Q: What surface of the target does this binder cover?

A: The C-terminal strand, nearby helices and a basic patch on the Peptidase C80 domain of the Vibrio vulnificus multifunctional-autoprocessing repeats-in-toxin. All structures and binding effects here are computed, not measured.

Q: Here is the target: PTADGGESRFDGQIIVQMENDDVVAKAAANLAGKHPESSVVVQIDSDGNYRVVYGDPSKLDGKLRWQLVGHGRDDSESNNTRLSGYSADELAVKLAKFQQSFNQAENINNKPDHISIVGCSLVSDDKQKGFGHQFINAMDANGLRVDVSVRSSELAVDEAGRKHTKDANGDWVQKAENNKVSLSW

And the starting 71-residue minibinder: MDWSDEAVIEELARIADRVARERGLDMEMARIRAMAIAARFRMEKRGLSIREAAEDRVRKQQRDDEEFGND

The two are predicted to dock like this:
Amino acid sequence: PTADGGESRFDGQIIVQMENDDVVAKAAANLAGKHPESSVVVQIDSDGNYRVVYGDPSKLDGKLRWQLVGHGRDDSESNNTRLSGYSADELAVKLAKFQQSFNQAENINNKPDHISIVGCSLVSDDKQKGFGHQFINAMDANGLRVDVSVRSSELAVDEAGRKHTKDANGDWVQKAENNKVSLSW
Amino acid sequence: MDWSDEAVIEELARIADRVARERGLDMEMARIRAMAIAARFRMEKRGLSIREAAEDRVRKQQRDDEEFGND
Repeated sequence: PTADGGESRFDGQIIVQMENDDVVAKAAANLAGKHPESSVVVQIDSDGNYRVVYGDPSKLDGKLRWQLVGHGRDDSESNNTRLSGYSADELAVKLAKFQQSFNQAENINNKPDHISIVGCSLVSDDKQKGFGHQFINAMDANGLRVDVSVRSSELAVDEAGRKHTKDANGDWVQKAENNKVSLSW
Repeated sequence: MDWSDEAVIEELARIADRVARERGLDMEMARIRAMAIAARFRMEKRGLSIREAAEDRVRKQQRDDEEFGND
């Protein structure tokens, strides 16, 4: 539900920057900029170690969202999508380690109520057993039963932190909700 | 008799489209398909029939749209 500003149903968020190229870094910064008082941006490595690059983790409270920002790529040999080079199973393990490390180091109980997957390049999850489906199950297997949203088409983040998707003509439109697959338990 | 995953998604989409139109919601087919994929997950996890899952997804989408808008 909206607060006085009316702009988000979450009280706080962690933007998880999974790659350090300019596209991903800018997308992460723009997502945080939409909710600057309630966002924390972290960069994580392959072991789930992290570095805070924006915001104050001690202010994270209430209903929390994670947004995972990276490049999606299809692996034509397996018909699988990988996010920042990880399969859904690999990413779930990495994020479970991240949560434990973050909560211990920041002395908080960070438990997300929702995880949004933000693929900054081509990610298609319009199939019944795509990356999102695999990921929500993998997170549960790692002790984090959480609702997950993912897109069925390409996604971009503009300077105001707003999400855009491609329509049938290949034109970018600000109607990303039309391609949102919202998986819930 | 086991339905293929694609056949289940197609049927979920057909029912979701019908239910959305009955509720006065005019949704693009891309959105209906995204909802059908989402409904498949809950159908499996909650043991819902195809009809129940499609109706559940449409109701939840309508509530989410009314409460939160696009963020």

Does mutating the binder to Glu6Gln/Arg31Gln/Ala38Tyr help or harm?

A: Glu6 has no steady partner, Arg31 hydrogen-bonds to target Asn178, and Ala38 grazes the strand. The variant harms predicted binding greatly, leaving no reliable pose. Tyrosine may be too bulky there.

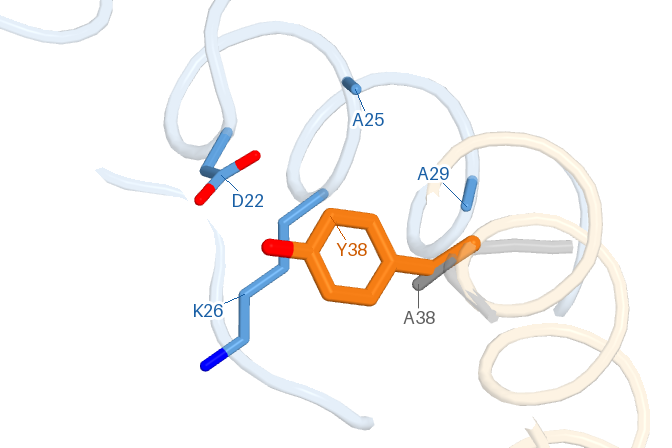
Ala38Tyr, with the old binder overlaid on the new pose, near target Asp22 and Lys26 (old side chain gray, new orange, target blue). The close-ups each come from a single predicted structure, whose polar contacts are dashed; the text follows the consensus of the predictions, so the two can differ.

Q: Is binding diminished in Ile37Gly/Phe41Trp/Arg57Lys?

A: Ile37 rests on target Val181, Phe41 nestles among target His133, Ile136 and Trp185, and Arg57 bonds to target Ser182's backbone. Yes, predicted binding is sharply diminished. No dependable pose emerges, perhaps because hydrophobic packing is disrupted.

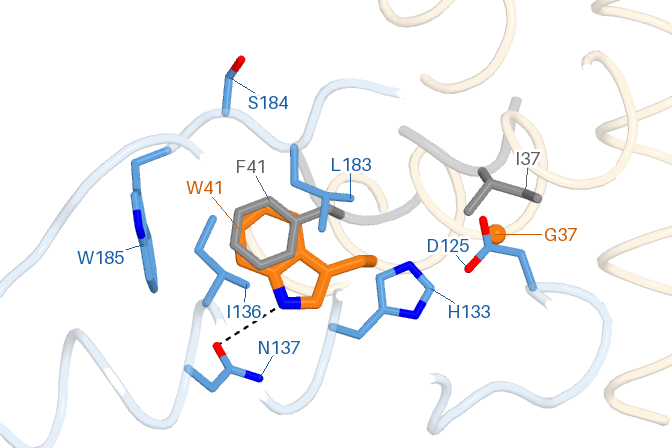
Phe41Trp and Ile37Gly near target His133, Ile136 and Trp185.

Q: Evaluate Trp3Tyr/Arg57Gln/Glu67Ile: better, worse or equivalent?

A: Only Arg57 has a steady partner, target Ser182. A better binder is predicted, and it becomes the baseline. Gln57 keeps the bond, Ile67 brushes target Glu7, and the pose shifts. Binder Arg31 gains bonds to the backbones of target Glu177 and Lys180, which may explain the gain.

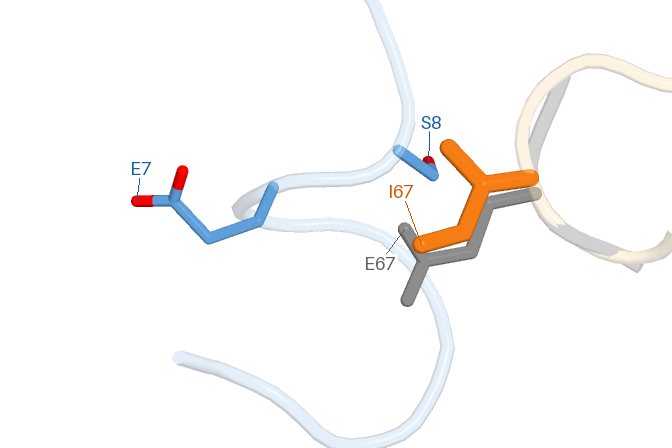
Glu67Ile, overlaid, near target Glu7 and Ser8.

Q: Should I prioritize Lys60Asn/Asp64Asn/Asp65Tyr?

A: These third-helix residues meet target Ser184, Ser182 and Glu177, respectively. No; predicted binding falls steeply, and placement is uncertain. Together they may hold the helix against the target.

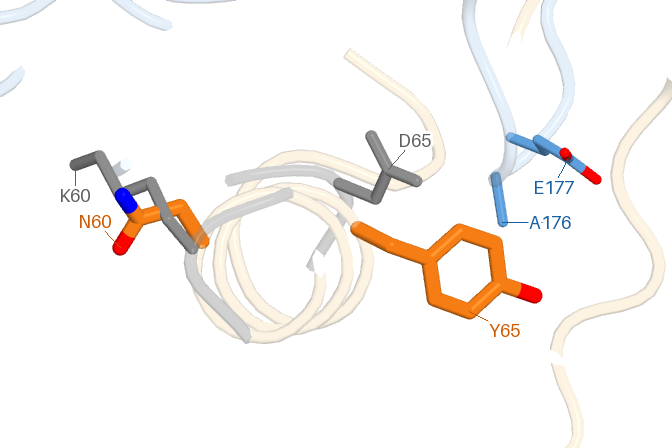
Asp65Tyr and Lys60Asn, overlaid, with target Ala176 and Glu177.

Q: Tag Arg33Asn/Arg42Ser/Asp64Thr: better, worse or tie.

A: Arg33 forms a salt bridge with target Asp125, Arg42 bonds to the backbones of target Ser184 and Trp185, and Asp64 bonds to target Ser182. Far worse, as modelled, with no settled pose. Serine probably cannot match arginine's reach.

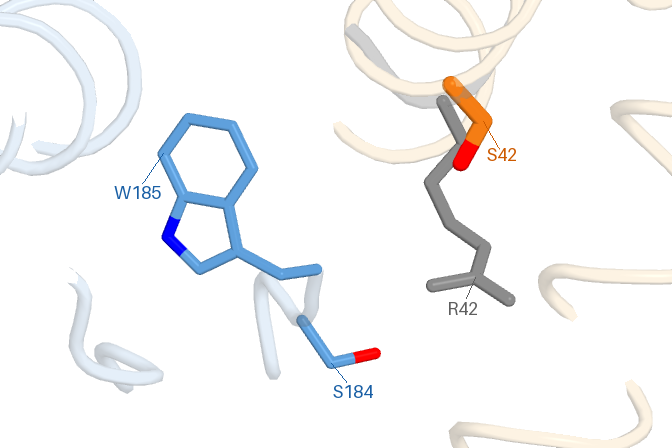
Arg42Ser near target Ser184 and Trp185.

Q: Plainly, does Arg31Asn/Arg33Glu/Phe41Tyr help or harm?

A: Arg31 holds the target's backbone, Arg33 pairs with target Asp125, and Phe41 packs against target Ile136 and its neighbours. It harms predicted binding severely, and the pose is unresolved. Charge reversal beside Asp125 or burying a hydroxyl could be responsible.

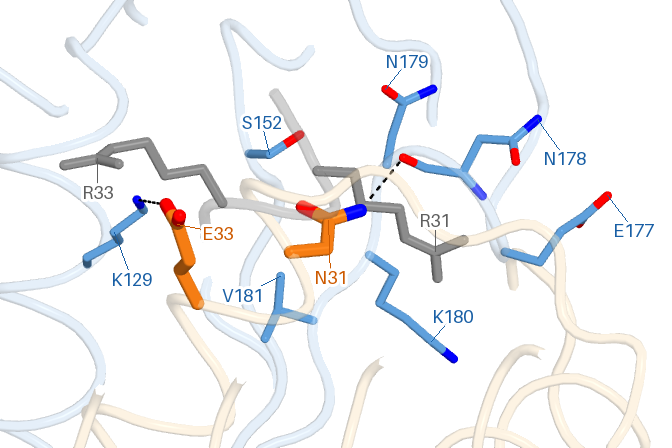
Arg31Asn and Arg33Glu with target Lys129, Glu177 and Asn178.

Q: Does Arg33Tyr/Ala38Gln/Gln61Phe diminish binding?

A: Arg33 meets target Asp125, Ala38 sits against target Leu183, and Gln61 bonds to target Lys180 and Ser182. Yes, drastically in the prediction, which finds no trustworthy pose. Phenylalanine cannot supply glutamine's hydrogen bonds, and position 38 may lack room.

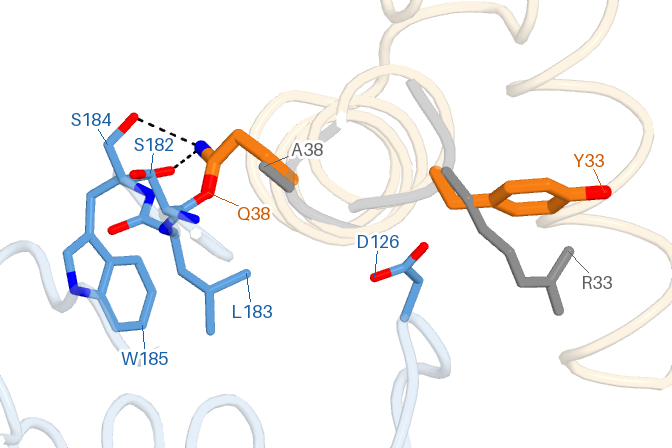
Ala38Gln and Arg33Tyr, overlaid, with target Asp126 and Leu183.

Q: Is Ala30His/Ile67Asp/Asn70Tyr better, worse or equivalent?

A: Ala30 and Ile67 skim target Ser152 and Glu7, while Asn70's backbone bonds to target Lys34. It is predicted to be roughly equivalent, so the baseline stays. In a shifted pose, His30 meets target Asn178 and Asp67 meets target Arg9; losses elsewhere may offset these gains.

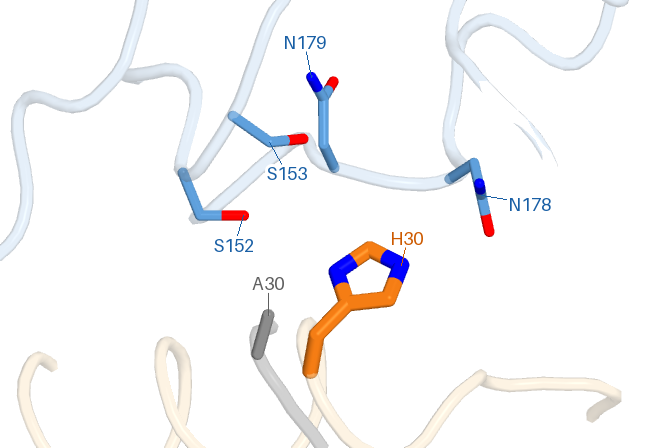
Ala30His near target Ser152 and Asn178.

Q: Does Arg31Leu/Lys45Ile/Asp71Glu deserve priority?

A: Arg31 bonds to target Glu177 and Lys180, Lys45 contacts target Asn137 and Trp185, and terminal Asp71 forms salt bridges with target Lys34 and Arg65. No; expected binding plunges, without a clear pose. Leucine and isoleucine presumably forfeit useful hydrogen bonds.

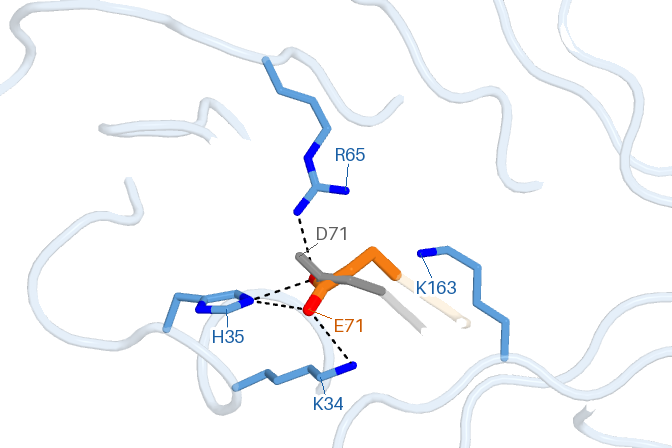
Asp71Glu near target Lys34, His35 and Arg65.

Q: Better, worse or tie for Gln61Val/Asp64Tyr/Asn70Gln?

A: Gln61 and Asp64 both bond to target Ser182, and Asn70 to target Lys34. Much worse, by prediction, with no convincing placement. Losing the polar grip on the strand is a plausible cause.

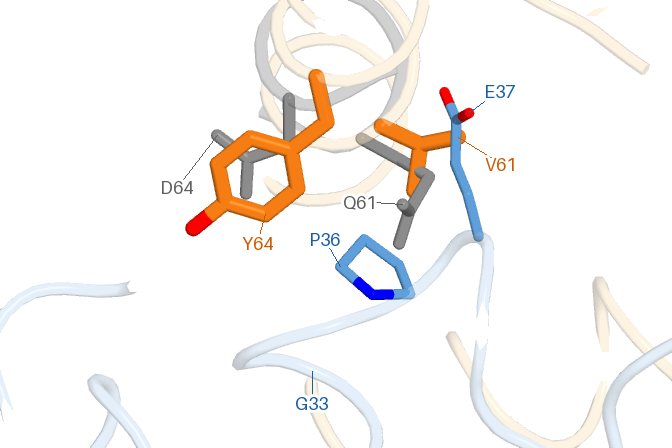
Gln61Val and Asp64Tyr, overlaid, with target Gly33, Pro36 and Glu37.

Q: Tell me whether Ala30Met/Ala34Gly/Arg40His helps or harms.

A: These second-helix residues lightly touch target Ser152, Val181 and Gln128. It helps predicted binding and becomes the baseline. The replacements also make only light contact, but binder Asp5 gains a salt bridge with target Lys129. Glycine might let the helix settle closer, though no mutation is isolated.

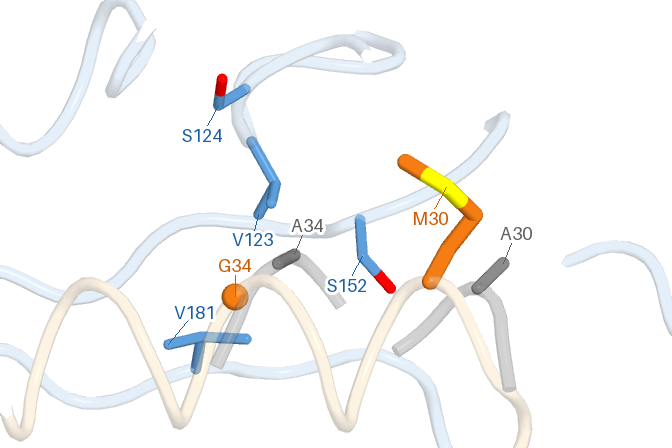
Ala34Gly and Ala30Met near target Val123, Ser152 and Val181.

Q: Is binding diminished with Val8Ala/Ala36Gly/Arg51Gln?

A: None of these steadily touches the target. No; predicted binding is slightly enhanced, making this the baseline. The new residues also lack partners. Binder Asn70 gains a bond to target Ala176 while binder Lys60 loses one, so contacts do not clearly explain it.

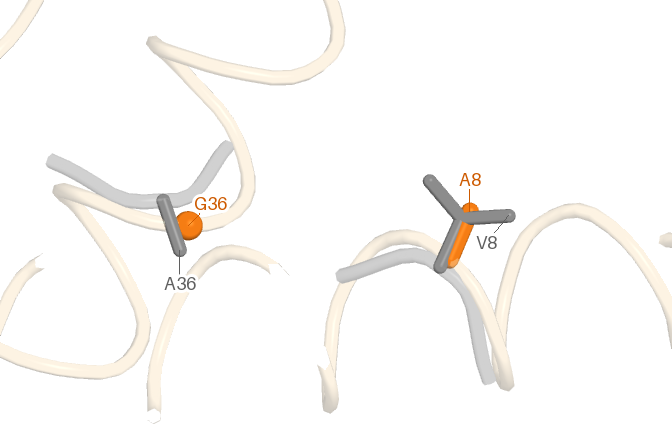
Val8Ala and Ala36Gly, with no target residue close enough to draw.

Q: How does Met30Ala/Ile67Lys/Asp71Glu rate: better, worse or equivalent?

A: Met30 rests on target Ser152, Ile67's backbone bonds to target Arg9, and Asp71 engages target Lys34, His35, Arg65 and Lys163. A worse binder is predicted. Ala30 keeps its contact, but Lys67 brings positive charge beside Arg9, and Glu71 loses Lys34 and His35. Repulsion and an overlong acid may both contribute.

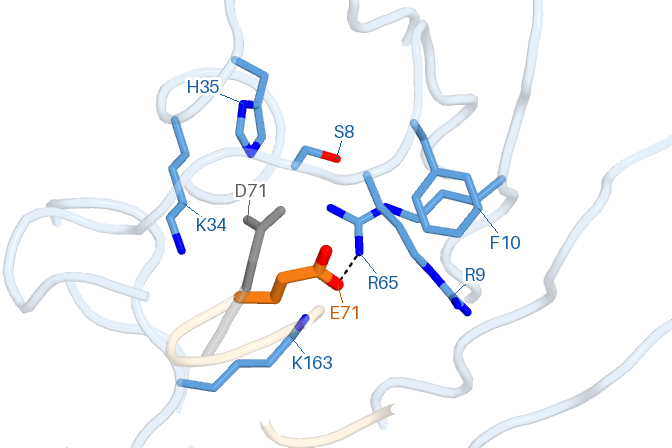
Asp71Glu with target Arg9, Lys34, His35 and Arg65.

Q: Should I prioritize making Gly34Ala/Gly36Ala/Ile67Glu?

A: Gly34 grazes target Val181, Gly36 has no steady partner, and Ile67 bonds to target Arg9. Probably not; predicted binding likely falls. Ala34 meets target Val123, but Glu67 loses the Arg9 bond and binder Phe68 leaves target Phe10, suggesting a loosened C-terminal end.

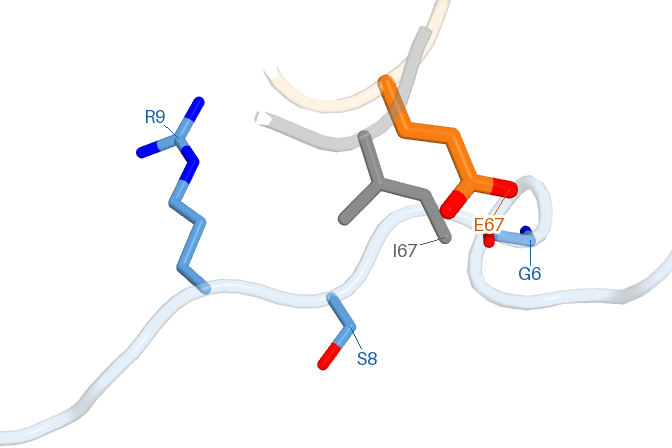
Ile67Glu near target Gly6, Ser8 and Arg9.

Q: Which tag fits Arg42Phe/Lys45Asn/Asp71Val: better, worse or tie?

A: Arg42 and Lys45 hold target Trp185, and Asp71 occupies the basic patch. Worse by a wide predicted margin, with no credible pose. Stripping polar side chains from separate anchors may be too costly.

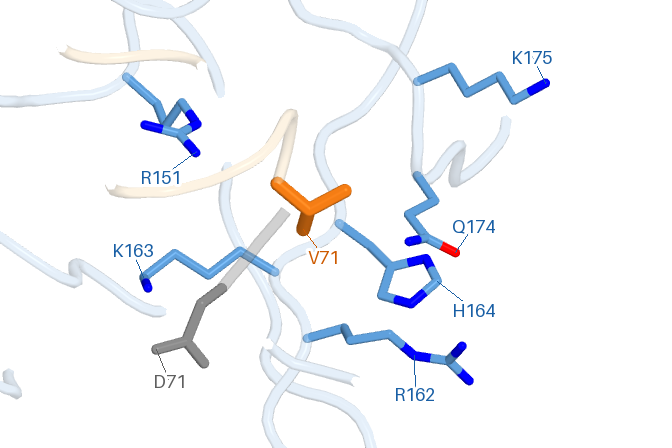
Asp71Val, overlaid, near target Arg151, Arg162 and Lys163.

Q: Does Met30Gln/Gly34Leu/Phe41Leu help or harm?

A: Met30 touches target Ser152, Gly34 skims target Val181, and Phe41 spans target His133, Ile136, Ser184 and Trp185. It probably harms predicted binding. Leu34 packs against Ser152 and Val181, but Leu41 retains only His133 and Ile136, perhaps being too small to bridge helix and strand.

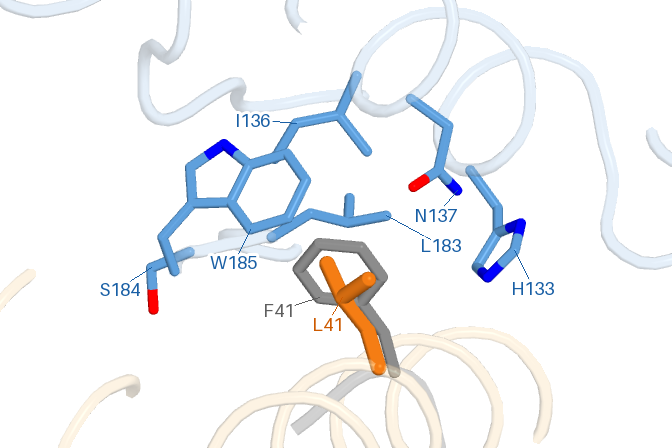
Phe41Leu with target His133, Ile136 and Trp185.

Q: Which design is best overall?

A: The one combining Trp3Tyr/Arg57Gln/Glu67Ile, Ala30Met/Ala34Gly/Arg40His and Val8Ala/Ala36Gly/Arg51Gln. It has a confidently modelled interface and is predicted to bind far better than the start: MDYSDEAAIEELARIADRVARERGLDMEMMRIRGMGIAAHFRMEKRGLSIQEAAEDQVRKQQRDDEIFGND

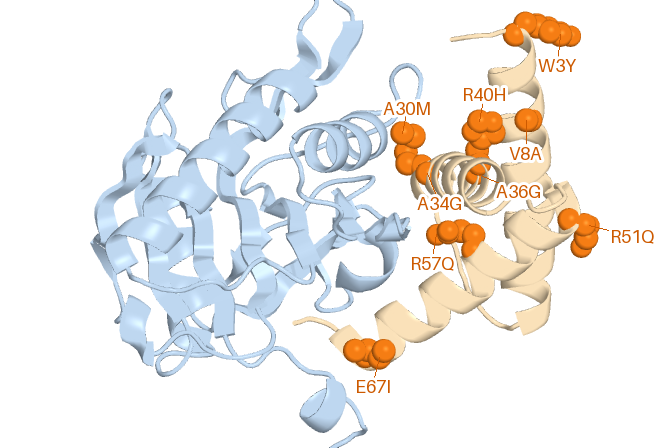
The final complex, target pale blue and binder pale orange, with side chains that differ from the start as orange spheres.

Q: What does this target want from a binder?

A: Mutations come in groups, so individual roles are inferred. On the binder's second helix, the predictions favor phenylalanine at 41 for hydrophobic packing, arginines at 31 and 42 to reach the target's backbone, and small residues at 34 and 38. On the third, they favor Gln57, Gln61 and Asp64 hydrogen-bonding around target Ser182, followed by the short acid Asp71 in the basic patch.

They disfavor bulk at binder position 38, replacing Phe41 even with another aromatic, positive charge at 67 beside target Arg9, and trading polar anchors for hydrophobic side chains.